Researcher: The surface in question is an exposed strand edge and a neighbouring charged helix on a WGR domain-containing protein from Bacillus, and the binder is a nanobody.

The target sequence is: MIHQYEIDFSVVYGGKEKGLQSAIIPANSLEEANKKLKSEVKRRFGKCYVRIHTANLYVSEDSRYAIV

The starting binder is: QVQLQESGGGLVQPGGSLRLSCSASGSSFIIYKMGWYRQALGKQRELVANIDRGGNANYIDSVKGRFTISRDNAKNMVYLQMNSLKPEDTAVYFCNARASYRDSSDIIYHYWGQGTQVTVSS

Predicted complex (target, then binder):
């Protein structure tokens, strides 16, 4: 079953850590989400290292979080 | 990638006003949906307002009529005008840039600033 995962990460470029980022990624598991993120960030932004800080199941606003 | 820097936070009395600014540098600013989020002590981060590249704004109910988001694409700035402030508005306010890319449009990226503290108390 496909779930949404929110992953907080940073990109290390030339030895320097750049900016706080997060991504929302559809995947079957947290492991798949992490692998997909690393692959996509490297493909899109080139020679960089992805440092994952946290990764959690993303819950829609109508199930756990107010928008709200 | 984009880097975001917030400013304009501070201490204000109930009923007062503040104007937050967010400076964006790096990648092309105009492609992002921009927003303000806030996080009160001990609570989860929540959306406050966002604005698309065409200037269409959305707000959560608790701030409608009091807060106004705007963007200046020429200067790479986003603003949040906060009027009629309440103690419940006390939080760290974060600027946010949201993007997805055509060749991987199922992934949503968020870029965050460091945050600026807003405190509303008598």
């Amino acid at each position: 079953m496909i779930h949404q995962y929110e992953i907080d990460f940073s990109v290390v470029y030339g030895g320097k850590e750049k900016g706080l980022q997060s991504a929302i990624i559809p995947a079957n598991s947290l492991e798949e989400a992490n692998k997909k993120l690393k692959s996509e960030v490297k493909r899109r932004f080139g020679k960089c290292y992805v440092r994952i800080h946290t990764a959690n199941l993303y819950v829609s606003e109508d199930s756990r979080y107010a928008i709200v | 990638q984009v880097q975001l820097q917030e400013s304009g936070g501070g201490l204000v009395q109930p009923g007062g006003s503040l104007r937050l600014s967010c400076s964006a540098s790096g990648s092309s600013f105009i492609i992002y949906k921009m927003g303000w989020y806030r996080q009160a002590l001990g609570k989860q981060r929540e959306l406050v307002a966002n604005i698309d590249r065409g200037g269409n704004a959305n707000y959560i109910d608790s701030v409608k009529g009091r807060f106004t988001i705007s963007r200046d694409n020429a200067k790479n700035m986003v603003y949040l005008q906060m009027n009629s402030l309440k103690p419940e508005d006390t939080a760290v306010y974060f600027c946010n840039a949201r993007a997805s890319y055509r060749d991987s449009s199922d992934i949503i990226y968020h870029y965050w600033g460091q945050g600026t503290q807003v405190t509303v108390s008598s």

How does the binder cover that surface?

Modeller: All structures and outcomes here are computed predictions, with no experimental check. Numbering runs sequentially along each chain, without an antibody scheme. The binder's CDR3 loop pairs its backbone with the target's strand at Ser22 and Ile24, and reaches the helix carrying Lys36, Glu40, Arg43 and Arg44.

Researcher: Binder Asp103 forms salt bridges with target Arg43 and Arg44, while Asp106 rests on Pro26 and pairs with Lys36. Does D103E/D106L tend to improve or spoil binding?

Modeller: It is predicted to spoil it. The variant has no reliable placement on the target. Leucine gives up a charge and glutamate moves one farther out, but this pair alone cannot show which matters.

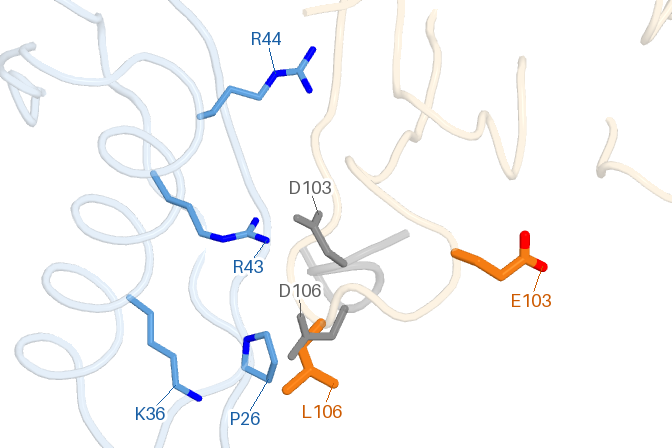
D103E/D106L is shown near target Pro26, Lys36, Arg43 and Arg44, with old side chains gray, new ones orange and target residues blue. Here and below, any dashes link polar atoms that lie close in one sampled model; a bond that most other predictions lack is treated as absent in the text.

Researcher: Binder Tyr101 lies against target Arg44. What is the impact of Y101Q?

Modeller: Predicted binding strength decreases, and the docking becomes uncertain. An aromatic ring offers arginine a broad, flat face, which glutamine probably cannot replace.

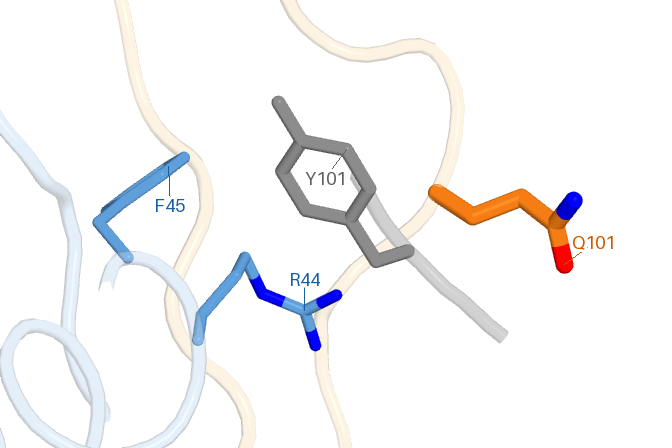
Y101Q is laid onto the earlier design's pose, beside target Arg44 and Phe45.

Researcher: Does D106Y, replacing the binder aspartate that meets target Pro26 and Lys36, reduce the hold?

Modeller: Yes, the modelled hold is reduced, with no dependable pose. Tyrosine, like the earlier leucine, is bulkier and uncharged, so crowding or loss of the lysine pairing could be responsible.

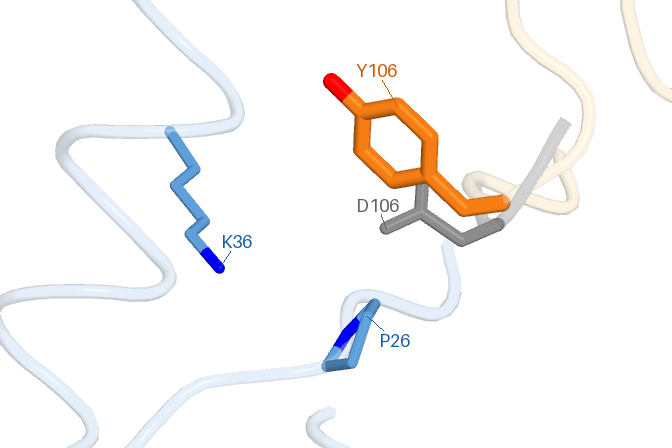
D106Y is shown with target Pro26 and Lys36.

Researcher: Does D103E alone, at the binder's link to target Arg43 and Arg44, impair binding?

Modeller: Yes, predicted binding is impaired and no convincing complex emerges, so this mutation does harm even without D106L. The charge is unchanged, which suggests that the extra methylene misplaces the carboxylate or disturbs the loop.

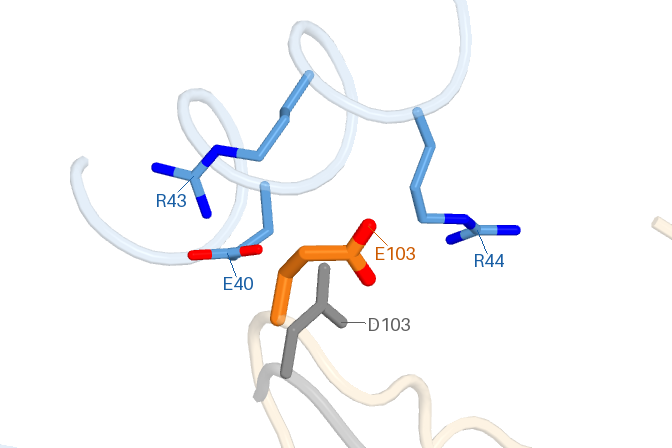
D103E is shown with target Glu40, Arg43 and Arg44.

Researcher: Does Y101D, putting an acid where the binder's ring touches target Arg44, push affinity up or down?

Modeller: Down, in the prediction, and the binder's position is unresolved. An opposite charge is apparently no substitute for the ring's packing.

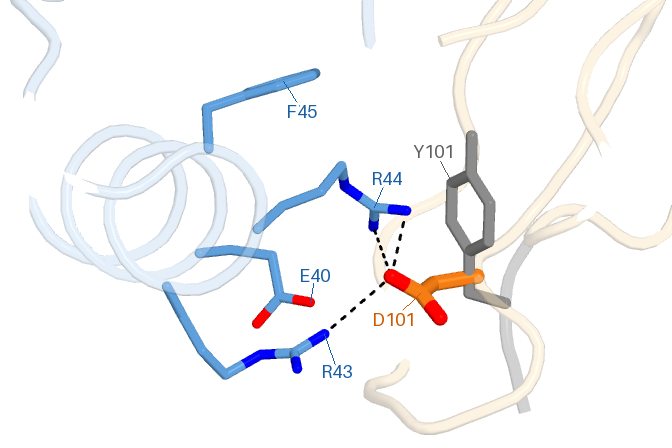
Y101D is shown with target Glu40, Arg43, Arg44 and Phe45.

Researcher: Does Y101R, at that same contact with target Arg44, tend to improve or spoil binding?

Modeller: It is expected to spoil it, again without a trustworthy pose. Repulsion from the target's arginines may contribute, but neutral and acidic replacements also lose, so the missing ring is the simpler explanation.

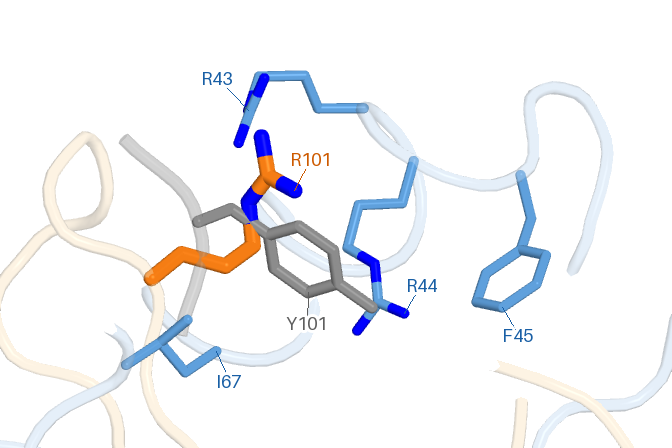
Y101R is shown with target Arg43, Arg44, Phe45 and Ile67.

Researcher: Binder Ser104 hydrogen-bonds to target Arg44, and Tyr109 packs against Phe9 and Ala23. What is the impact of S104L/Y109W?

Modeller: Computed binding strength decreases, and the complex is poorly defined. Leucine's side chain cannot hydrogen-bond and tryptophan may be too large for its site, but their effects cannot be separated.

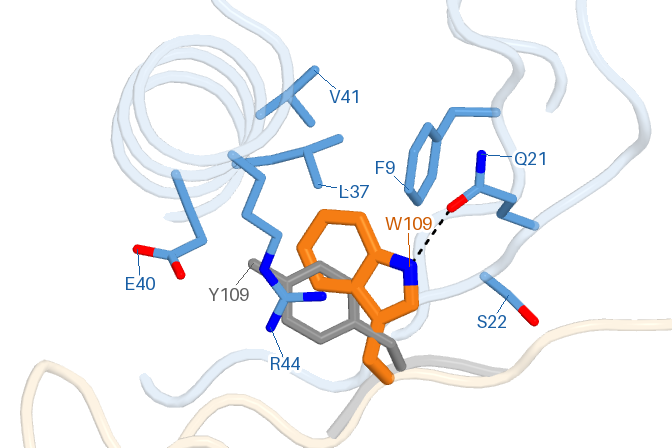
Y109W is shown with target Phe9, Gln21, Ser22, Leu37, Glu40, Val41 and Arg44.

Researcher: Binder Ile107 touches target Ile25, Lys36 and Glu40, and Ile108 bonds backbone to backbone with Ile24. Does I107W/I108L reduce the hold?

Modeller: Yes, the predicted hold is reduced, with no settled binding mode. Both mutations remove beta-branched residues, which favor extended backbones, so the strand pairing may suffer. Tryptophan's bulk is another possibility, and neither mutation can be singled out.

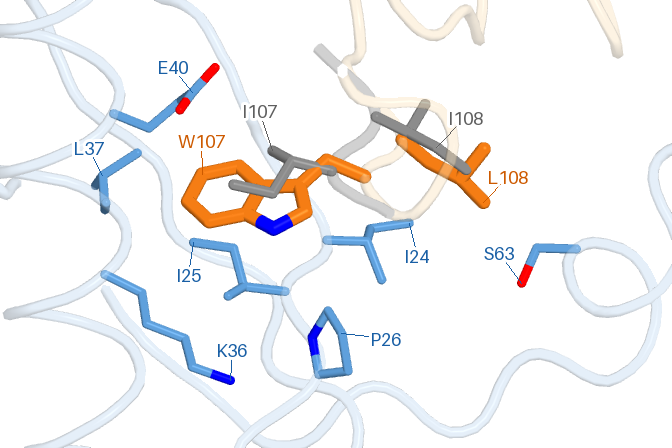
I107W/I108L is shown with target Ile24, Ile25, Pro26, Lys36, Leu37, Glu40 and Ser63.

Researcher: Does S104N, replacing the binder serine that bonds to target Arg44, impair binding?

Modeller: No, it improves predicted binding, and this variant becomes the running best. Asn104 lies against target Glu40 instead. A slightly longer side chain that stays polar plausibly suits this charged helix. The gain comes even though binder Ile107 loses touch with Lys36 and Asp103 now sits near the like-charged Glu40.

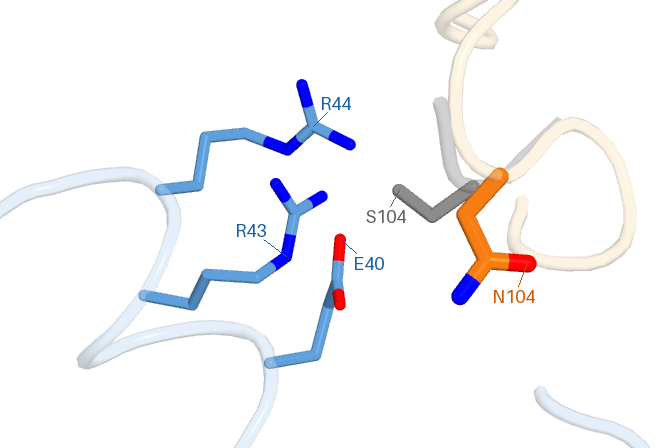
S104N is shown with target Glu40, Arg43 and Arg44.

Researcher: With Asn104 carried forward, does Y101I, replacing the binder's ring on target Arg44, push affinity up or down?

Modeller: Sharply down, by prediction, with no credible placement. Hydrophobicity alone seems insufficient. Like the other replacements here, isoleucine lacks a flat aromatic face.

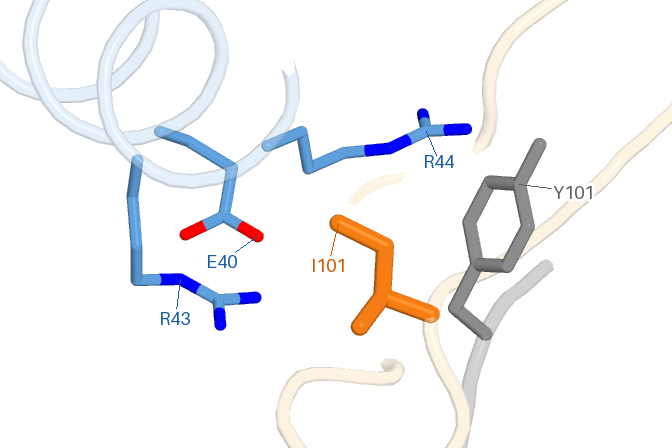
Y101I is shown with target Glu40, Arg43 and Arg44.

Researcher: Binder Arg98 rests on target Val68, and Asp103 bridges Arg43 and Arg44 close to Glu40. Does R98P/D103E tend to improve or spoil binding?

Modeller: It is predicted to spoil it badly, leaving the pose in doubt. Proline could distort the base of CDR3, but D103E is already unfavorable alone in the starting design, so proline's share is unknown.

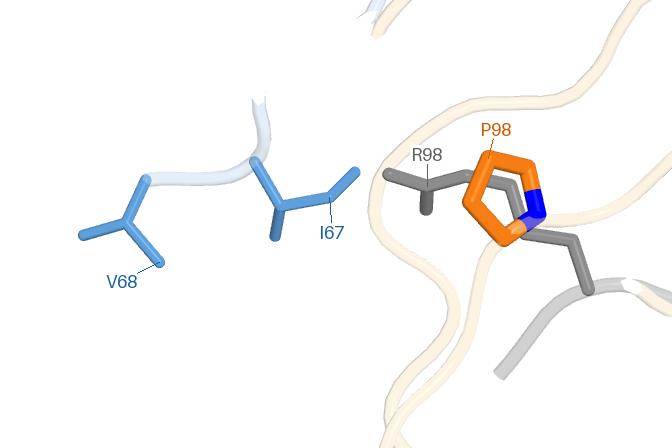
R98P is shown with target Ile67 and Val68.

Researcher: What is the impact of D103Y, which removes the binder's acid from beside target Glu40, Arg43 and Arg44?

Modeller: Predicted binding strength decreases greatly, and no reliable arrangement appears. Any relief of repulsion from Glu40 is probably outweighed by losing the salt bridges and adding bulk.

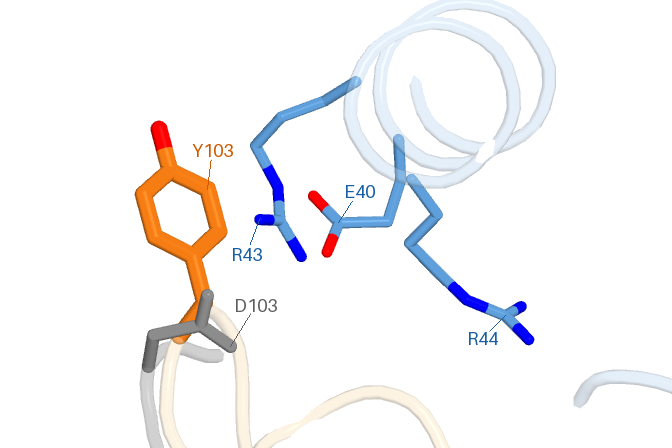
D103Y is shown with target Glu40, Arg43 and Arg44.

Researcher: Does R98F, at the binder's contact with target Val68, reduce the hold?

Modeller: No, the modelled hold becomes firmer, making this the running best. Phe98 packs against target Ile24 and Ile67, a nonpolar patch that probably suits a ring better than a charge. The pose also shifts. Binder Lys33 and Asn50 hydrogen-bond to the backbone of target Ala66 and Arg64 respectively, and binder Asn58 meets Arg64, while Tyr111 leaves target Gln21. Some of the gain may come from that rearrangement.

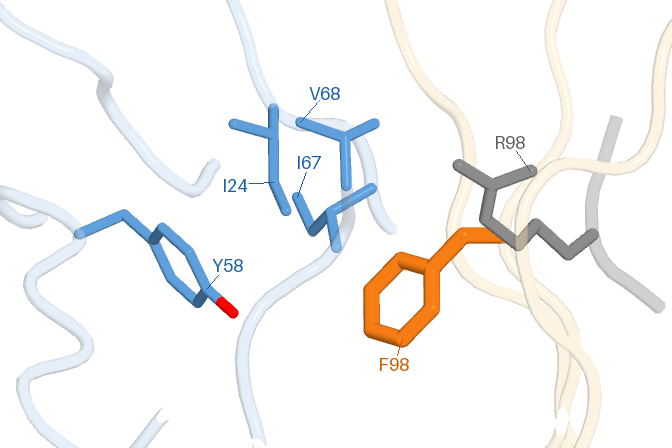
R98F is shown with target Ile24, Tyr58, Ile67 and Val68.

Researcher: The running best now carries S104N/R98F. Does K33R, changing the CDR1 lysine that bonds to target Ala66's backbone, impair binding?

Modeller: Yes, predicted binding is severely impaired, and the binder has no clear seat. The charge is retained, so arginine's broader tip may simply fit poorly, though the contacts do not explain so large a loss.

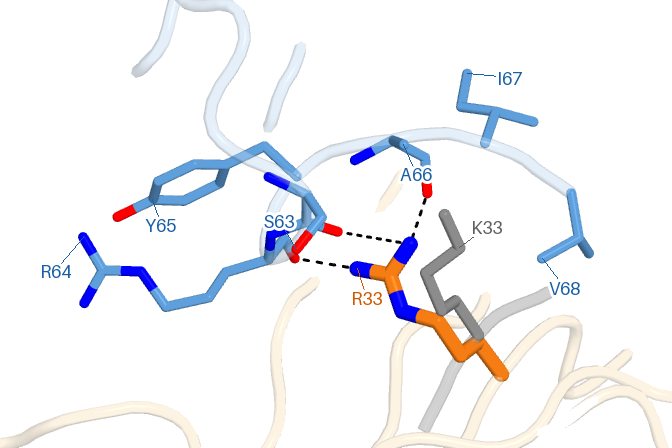
K33R is shown with target Ser63, Arg64, Tyr65, Ala66, Ile67 and Val68.

Researcher: Does D103M, replacing the binder aspartate near target Glu40, Arg43 and Arg44, push affinity up or down?

Modeller: Far down, in the prediction, without a dependable complex. Methionine is flexible but cannot form salt bridges. Taken with glutamate and tyrosine, this suggests that the position needs both negative charge and short reach.

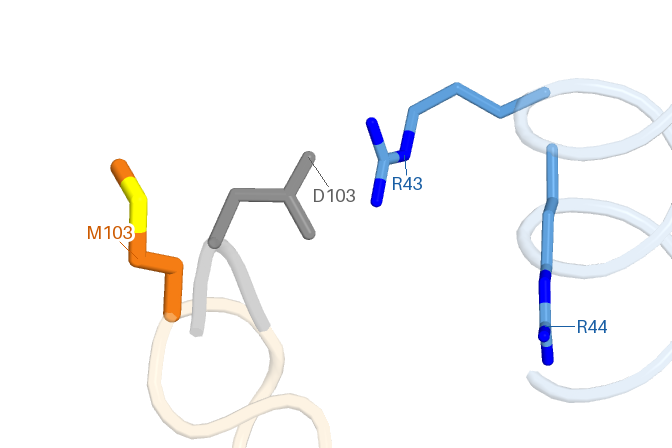
D103M is shown with target Arg43 and Arg44.

Researcher: Binder Tyr32 only grazes target Ile67, and His110 pairs through its backbone with Ser22. Does Y32H/H110K tend to improve or spoil binding?

Modeller: It is predicted to improve it, and both mutations join the running best. Lys110 keeps the backbone bond and adds a salt bridge to target Glu6, while His32 makes no consistent contact. Binder Tyr37 gains packing on target Glu61, but Asn50 and Asn58 lose Arg64, and Phe98 loses Ile67. The salt bridge is a plausible cause, since lysine is longer and more reliably charged than histidine, but neither mutation is tested alone.

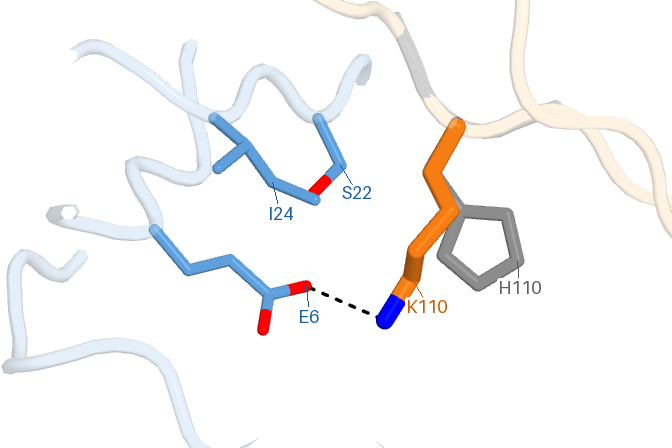
H110K is shown with target Glu6, Ser22 and Ile24.

Researcher: Binder Ile107 now touches target Ile25 and Glu40. What is the impact of I107Y?

Modeller: Predicted binding strength is essentially unaffected, so the running best keeps isoleucine. Tyr107 retains those contacts and also reaches target Pro26 and Lys36, but binder Asn104 loses its packing on Glu40. The gain and loss may cancel. The position evidently has room for a ring and does not strictly need beta-branching.

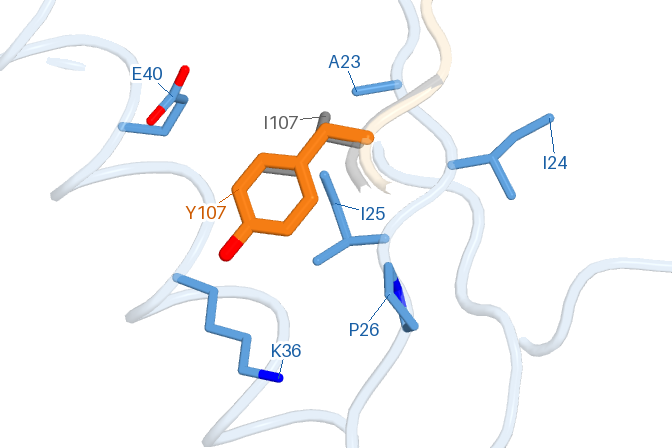
I107Y is shown with target Ala23, Ile24, Ile25, Pro26, Lys36 and Glu40.

Researcher: Which design is best overall?

Modeller: The one carrying Y32H/R98F/S104N/H110K. It is predicted to bind far better than the start, although confidence in its interface is only moderate.

Its sequence is: QVQLQESGGGLVQPGGSLRLSCSASGSSFIIHKMGWYRQALGKQRELVANIDRGGNANYIDSVKGRFTISRDNAKNMVYLQMNSLKPEDTAVYFCNAFASYRDNSDIIYKYWGQGTQVTVSS

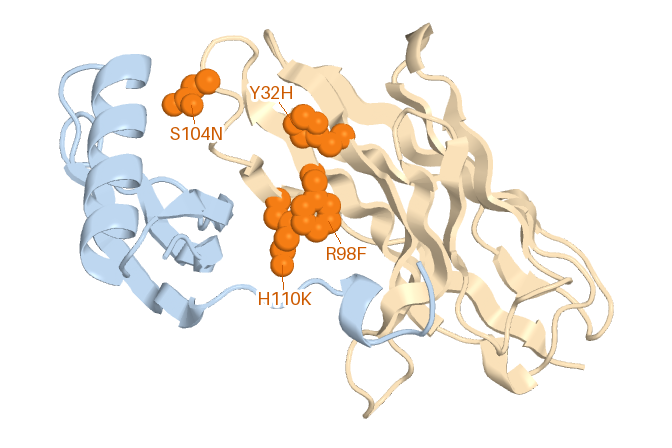
The whole final complex is shown with the target pale blue, the binder pale orange and the side chains that differ from the start as orange spheres.

Researcher: What does this target want from a binder?

Modeller: The predictions favor a CDR3 that pairs along the target's strand, through the backbone of binder Ile108 and Lys110, with nonpolar packing around it. Binder Phe98 covers target Ile24, Ile107 meets Ile25, and Tyr109 lies on Phe9 and Ala23. Framework Tyr37 and Leu47 add contacts with target Glu61 and Tyr65.

At the target's helix, they favor an aromatic ring at binder position 101 against Arg44, a short acid at 103 for Arg43 and Arg44, and a small polar amide at 104, which hydrogen-bonds to Glu40 in the final design. Aspartate is preferred at 106, beside target Pro26, and a positive charge at 110 appears to suit Glu6.

The predictions argue against removing the ring at 101, lengthening or neutralizing Asp103, and putting a bulky uncharged residue at 106. Even swaps that keep the charge, D103E and K33R, are unfavorable, while the extra contacts of tyrosine at 107 bring no net predicted gain.